User: Which surface of this blue (type 1) copper domain-containing protein does the 68-residue minibinder cover?

Target: MKTFPCMAALVLAASAAAGAFPAWAHGTDAHAAPDASRPTLSPEQKDWGLAGDGQHARRTITLTMTDDMRFTPDHFQVKRGETVRLRVVNQGQVMHEAVLGTRDSLDAHAQMMLKYPGMEHAEPYMAHVAPGQTEELVWNFNRAGSFDFACLIAGHYQAGMQGRFTVTE

Starting binder: QDSAELEAIIEILRRLLFIAIELAEKDPNPGVRALLRAIALALDLVEQADMRQRRRRARRRFRRRHHQ

Model: It covers a patch of mixed polarity, made largely of loops. The binder's first helix lies against target L114, A154, G155 and Q158. Its second runs from target A159 across D67, D68 and M69 to H156, V94 and Q93. Structures and outcomes here are all computed, with no laboratory measurement behind them.

User: What do the binder replacements L17V and R33L do in the first trial?

Model: They are predicted to be neutral. L17 rests against target A154 and G155, while the shorter valine only grazes G155. L33 brushes target Q158 and A159, where arginine had a firmer contact with A159. These thinner contacts seem tolerable, and the starting design remains the running best.

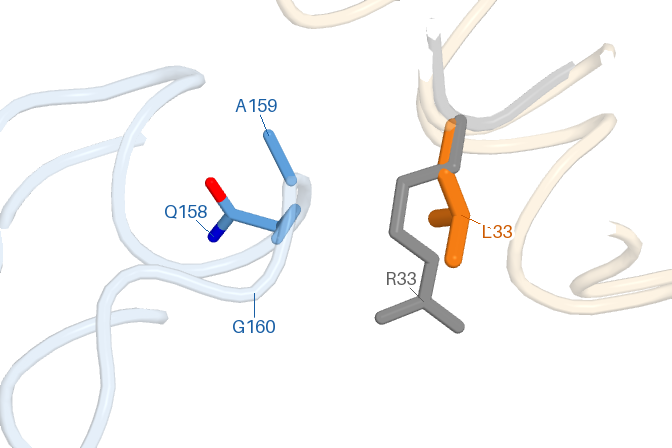
Binder replacement R33L near target Q158, A159 and G160, with the old side chain gray, the new one orange and target residues blue. Throughout, dashed lines are the polar contacts of just the one model drawn; the text goes by what most predictions agree on, which may be fewer bonds.

User: How about R37H with L45Q?

Model: That pair scores far below the running best. H37 keeps target M69 and A159, hydrogen bonding to the latter's backbone, but leaves D68. Polar Q45 hardly reaches target V94, which leucine covered, and the binder shifts. Losing that hydrophobic contact may be costly, though either replacement could be responsible.

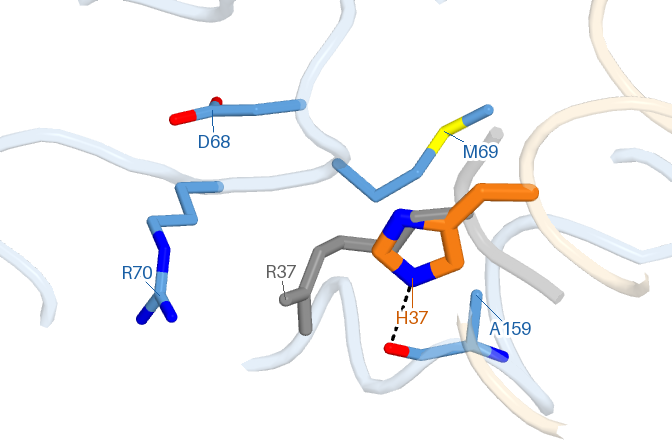
R37H beside target D68, M69, R70 and A159.

User: And E47L with Q48D?

Model: A large drop in affinity is expected, and the variant cannot be placed reliably on the target. Binder E47 had no lasting contact, but Q48 touched target V94 and hydrogen bonded to the Q93 backbone. Aspartate is shorter and lacks a side-chain donor, which may matter, although its effect is not isolated.

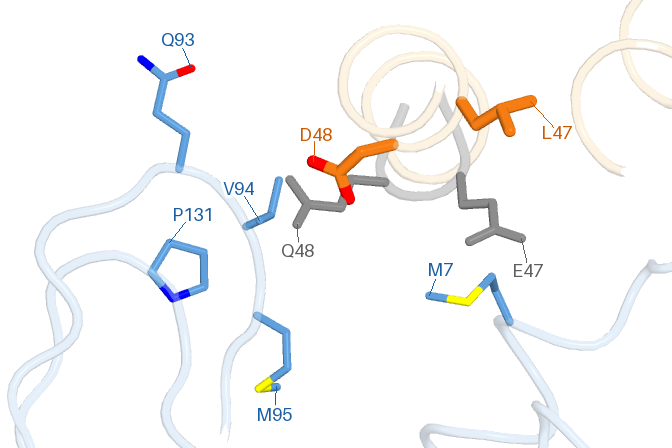
Q48D and E47L laid onto the earlier design's pose, near target Q93, V94 and M95.

User: What happens with A40I and D44N?

Model: The prediction is neutral. I40 extends alanine's contact with target G155 to M69 and H156. N44 preserves aspartate's contact with target V94 and hydrogen bond to H156, suggesting that the charge is dispensable. The binder moves, and its R33 and L36 lose target A159 and Q158 respectively, perhaps offsetting the added packing.

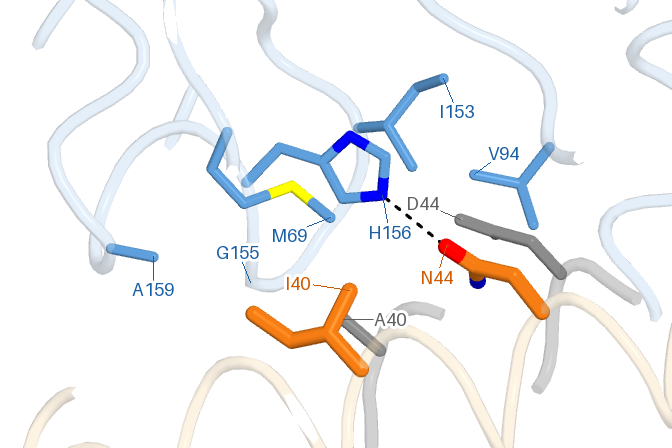
A40I and D44N among target M69, V94, G155 and H156.

User: What about L41F and M51W?

Model: They score level with the running best. Despite some movement of the binder, F41 meets target D67 and V94 just as leucine did, so the ring finds no new partner. Neither methionine nor tryptophan at binder position 51 engages the target consistently.

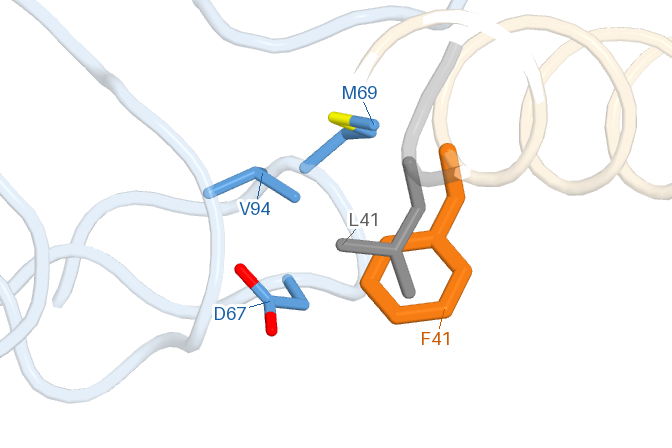
L41F next to target D67, M69 and V94.

User: How do I21V and M51K fare?

Model: No real change in affinity is expected. The binder settles differently, but V21 retains isoleucine's contacts with target L114 and Q158, so a smaller branched side chain appears sufficient. K51, like methionine, stays out of the interface.

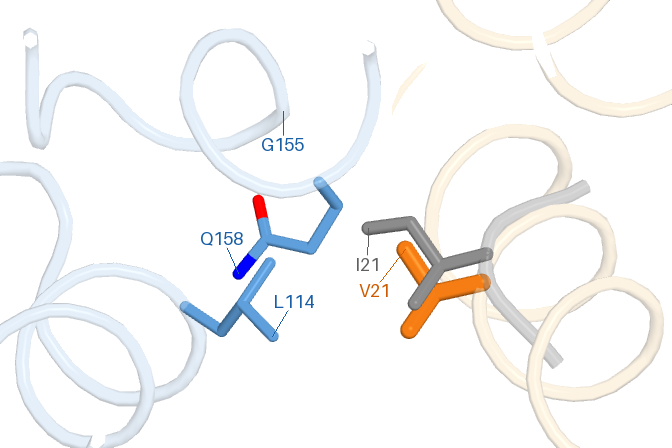
I21V with target L114, G155 and Q158.

User: What is the outcome for R37V and E47K?

Model: This pair is expected to enhance affinity and becomes the running best. R37 lay against target D68, M69 and A159, but also brought its positive charge close to target R70. Valine keeps D68 and M69 without that likely repulsion. K47 just skims target P117, where glutamate had no regular partner. Charge relief is a plausible contributor, but the earlier H37 variant shows that removing this arginine guarantees nothing, and E47K may share the credit.

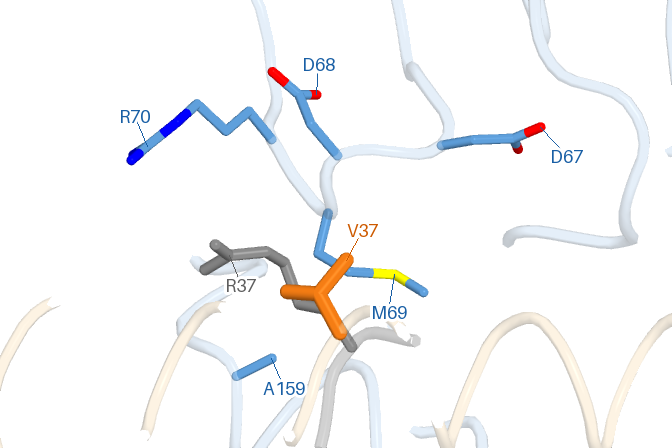
R37V facing target D68, M69, R70 and A159.

User: With those carried forward, what do R14H and I21V do?

Model: Their predicted effect is neutral. H14 keeps arginine's contact with target P117 and adds a hydrogen bond to the L114 backbone, while V21 again holds target L114 and Q158. Binder L17 and F18 also gain target L114 and K115 respectively. The contacts do not explain why these additions bring no benefit.

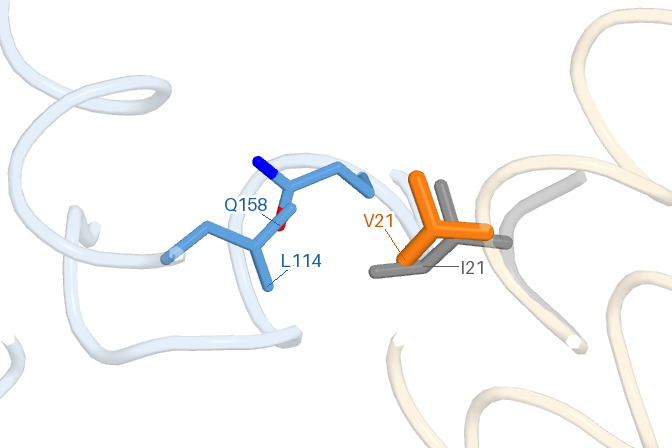
I21V alongside target L114 and Q158.

User: And V37I with D44E?

Model: The variant scores about the same as the running best. I37 keeps target M69 and trades D68 for A159. The longer E44 still touches target V94, though binder Q48 no longer does, and the hydrogen bond to target H156 disappears. That bond therefore seems not to be essential here.

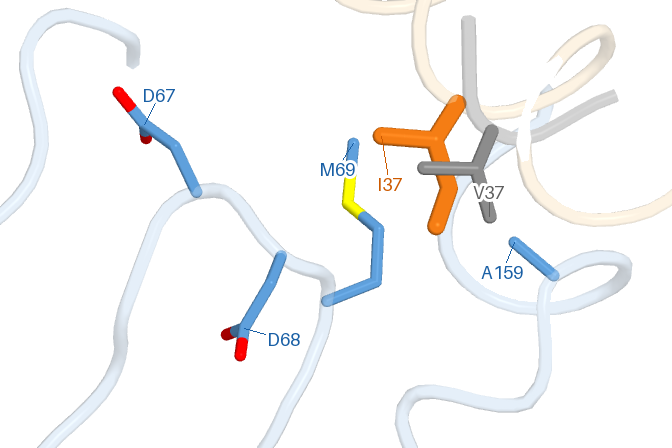
V37I near target D67, D68, M69 and A159.

User: What comes of L17S and I21G?

Model: They are predicted to be strongly deleterious. Leucine and isoleucine covered target A154, G155, L114 and Q158, whereas S17 only grazes G155 and Q158, and G21 scarcely reaches Q158. The binder shifts, gaining contacts through R14 and A40, but its L45 and Q48 let go of target V94 and Q48 loses its bond to Q93. Stripping hydrophobic bulk from the first helix probably unseats the second, and glycine may also weaken the helix itself.

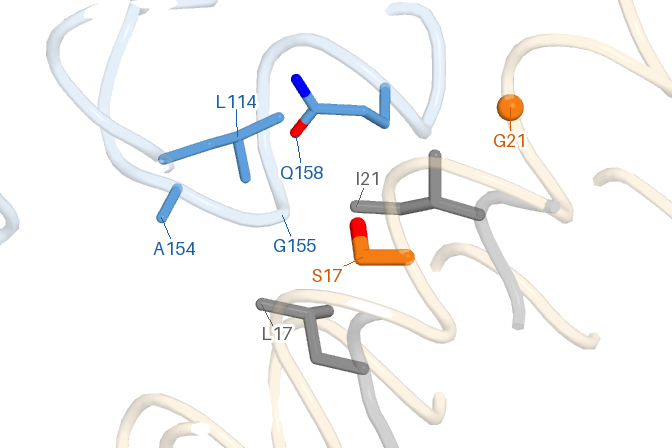
L17S and I21G opposite target L114, A154, G155 and Q158.

User: How does V37I do together with A40T?

Model: Affinity is expected to stay much the same. In a shifted arrangement, I37 keeps target M69 but drops D68, and T40 reaches target M69 and H156 as well as alanine's G155. As with isoleucine earlier, filling more space at position 40 brings no evident gain.

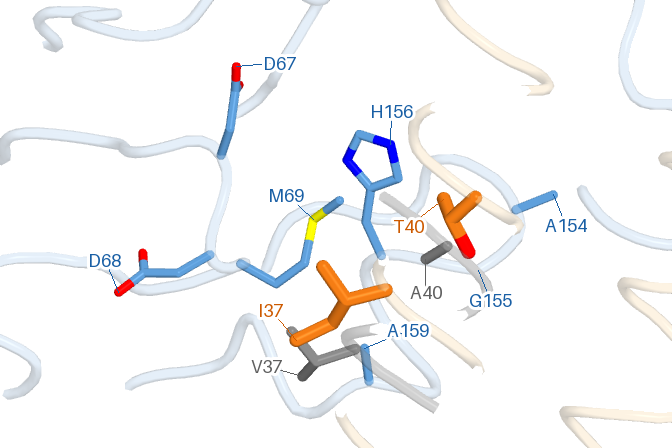
A40T and V37I by target D68, M69, G155 and H156.

User: And V37I with R14Q?

Model: This is also predicted to be neutral. Q14 gives up arginine's contact with target P117, while I37 adds target A159 to valine's D68 and M69. Across three pairings, isoleucine looks interchangeable with valine at position 37.

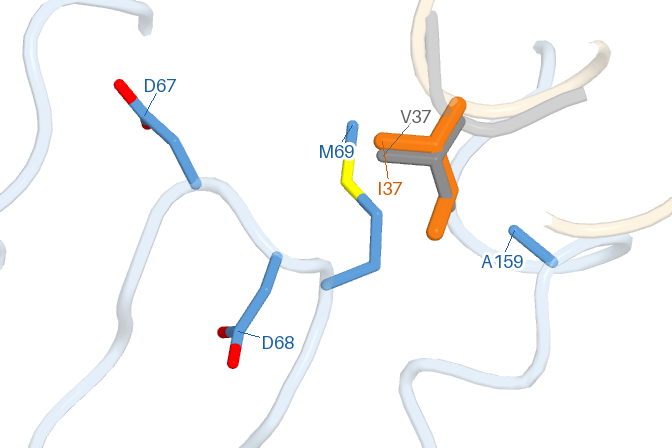
V37I against target D68, M69 and A159.

User: What do L17A and D44K do?

Model: They are expected to reduce affinity sharply, and no trustworthy binding arrangement emerges. Alanine removes most of the side chain that met target A154 and G155. Lysine puts a long, positive group where aspartate fitted against target V94 and H156. Either could be disruptive.

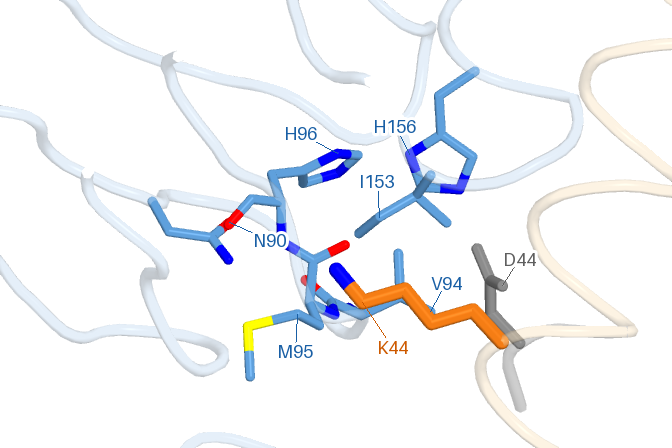
D44K laid onto the earlier design's pose, near target V94, M95 and H156.

User: What about V37Y and Q48N?

Model: The result scores far below the running best. Y37 touches the same target D68 and M69 as valine, gaining nothing for its bulk. In the running best, Q48 hydrogen bonds to the backbones of target Q93 and M95 and touches V94, but the shorter asparagine keeps only the Q93 bond. Lost reach may matter, as may crowding by the ring.

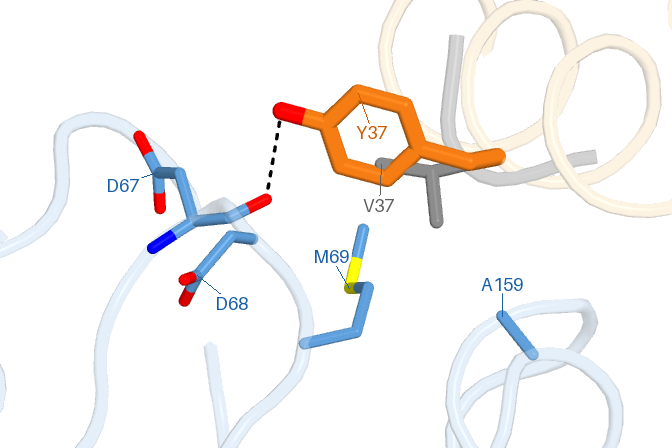
V37Y beside target D67, D68, M69 and A159.

User: How do L36Y and Q48M turn out?

Model: The prediction is strongly deleterious, with the binder's placement left uncertain. L36 fitted against target Q158 and A159, where tyrosine may be too large. Methionine has roughly glutamine's length but cannot donate its hydrogen bonds to the target backbone. The two effects cannot be separated.

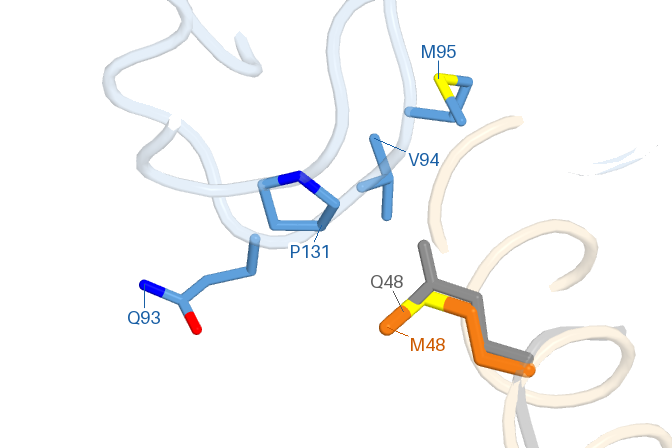
Q48M laid onto the earlier design's pose, near target Q93, V94 and M95.

User: And L41M with D44Y?

Model: They are expected to reduce affinity. M41 retains leucine's contacts with target D67 and V94. Y44 keeps target V94 and reaches M95 and P131, but forfeits the H156 bond. Binder L36 gains target G155, while L17 and A40 lose it and V37 loses target D68. Since the E44 variant tolerated losing that bond, the ring's bulk is a likelier cause, though L41M may contribute.

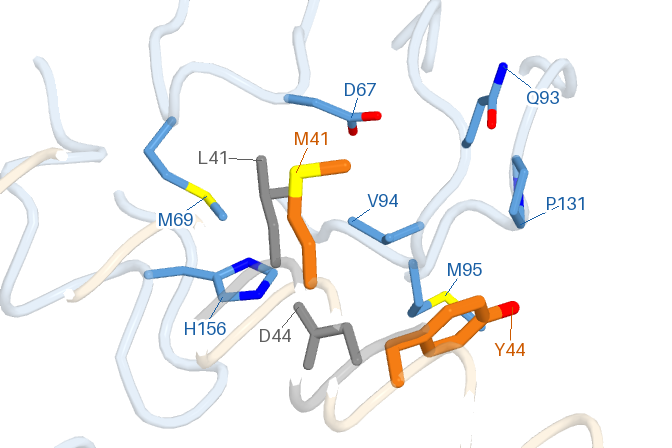
D44Y and L41M among target D67, V94, M95, P131 and H156.

User: What do A24Y and M51R do?

Model: They are predicted to be beneficial, giving a new running best. Y24 reaches target A159, which alanine did not, while R51, like methionine, has no stable partner. The binder repositions so that its R14 hydrogen bonds to the target L114 backbone, while V37 leaves target D68 and Q48 leaves V94. The ring's added packing is the likelier source of the gain, but neither replacement is tested alone.

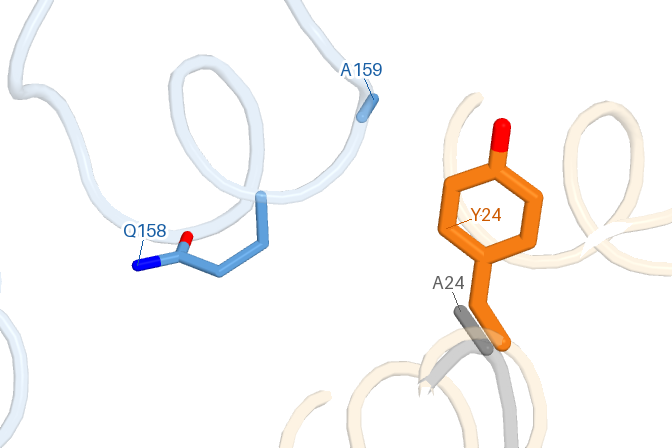
A24Y next to target Q158 and A159.

User: Which design is best overall?

Model: That last variant, which carries A24Y, R37V, E47K and M51R. It scores above the start, and its interface is predicted with confidence.

Final binder: QDSAELEAIIEILRRLLFIAIELYEKDPNPGVRALLVAIALALDLVKQADRRQRRRRARRRFRRRHHQ

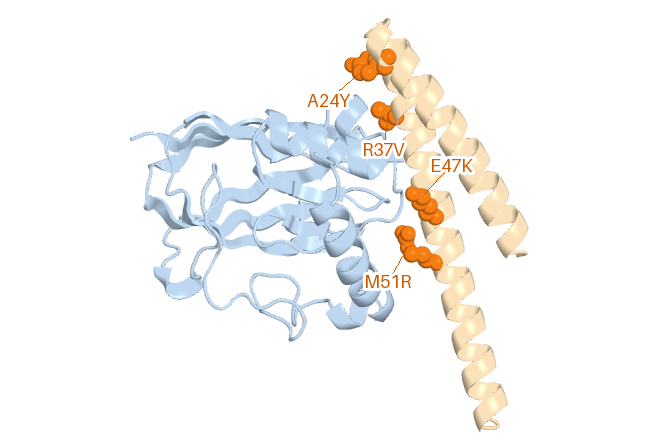
The whole final complex, with the target pale blue, the binder pale orange and side chains that differ from the start as orange spheres.

User: So what does this target want from a binder?

Model: The predictions favor hydrophobic coverage from both helices, though paired replacements make each preference an inference. On the first helix, binder positions 17 and 21 suit aliphatic side chains, valine included, against target A154, G155, L114 and Q158. Binder F18 also covers L114, and tyrosine at 24 extends the contact to target A159.

On the second helix, they favor leucine at 36 against target Q158 and A159, valine or isoleucine at 37 against M69, and hydrophobic residues at 41 and 45 over V94. Position 40 accepts alanine, threonine or isoleucine, and 44 accepts aspartate, asparagine or glutamate near target H156. Binder R33 bonds to the target D68, M69 and A159 backbones in the final model, despite lying near R70. Glutamine is the safest choice at 48: it has no steady contact in that model, but every variant replacing it scores far lower.

The predictions argue against tiny side chains at 17 and 21, rings at 36 and 37, glutamine at 45, and lysine or tyrosine at 44.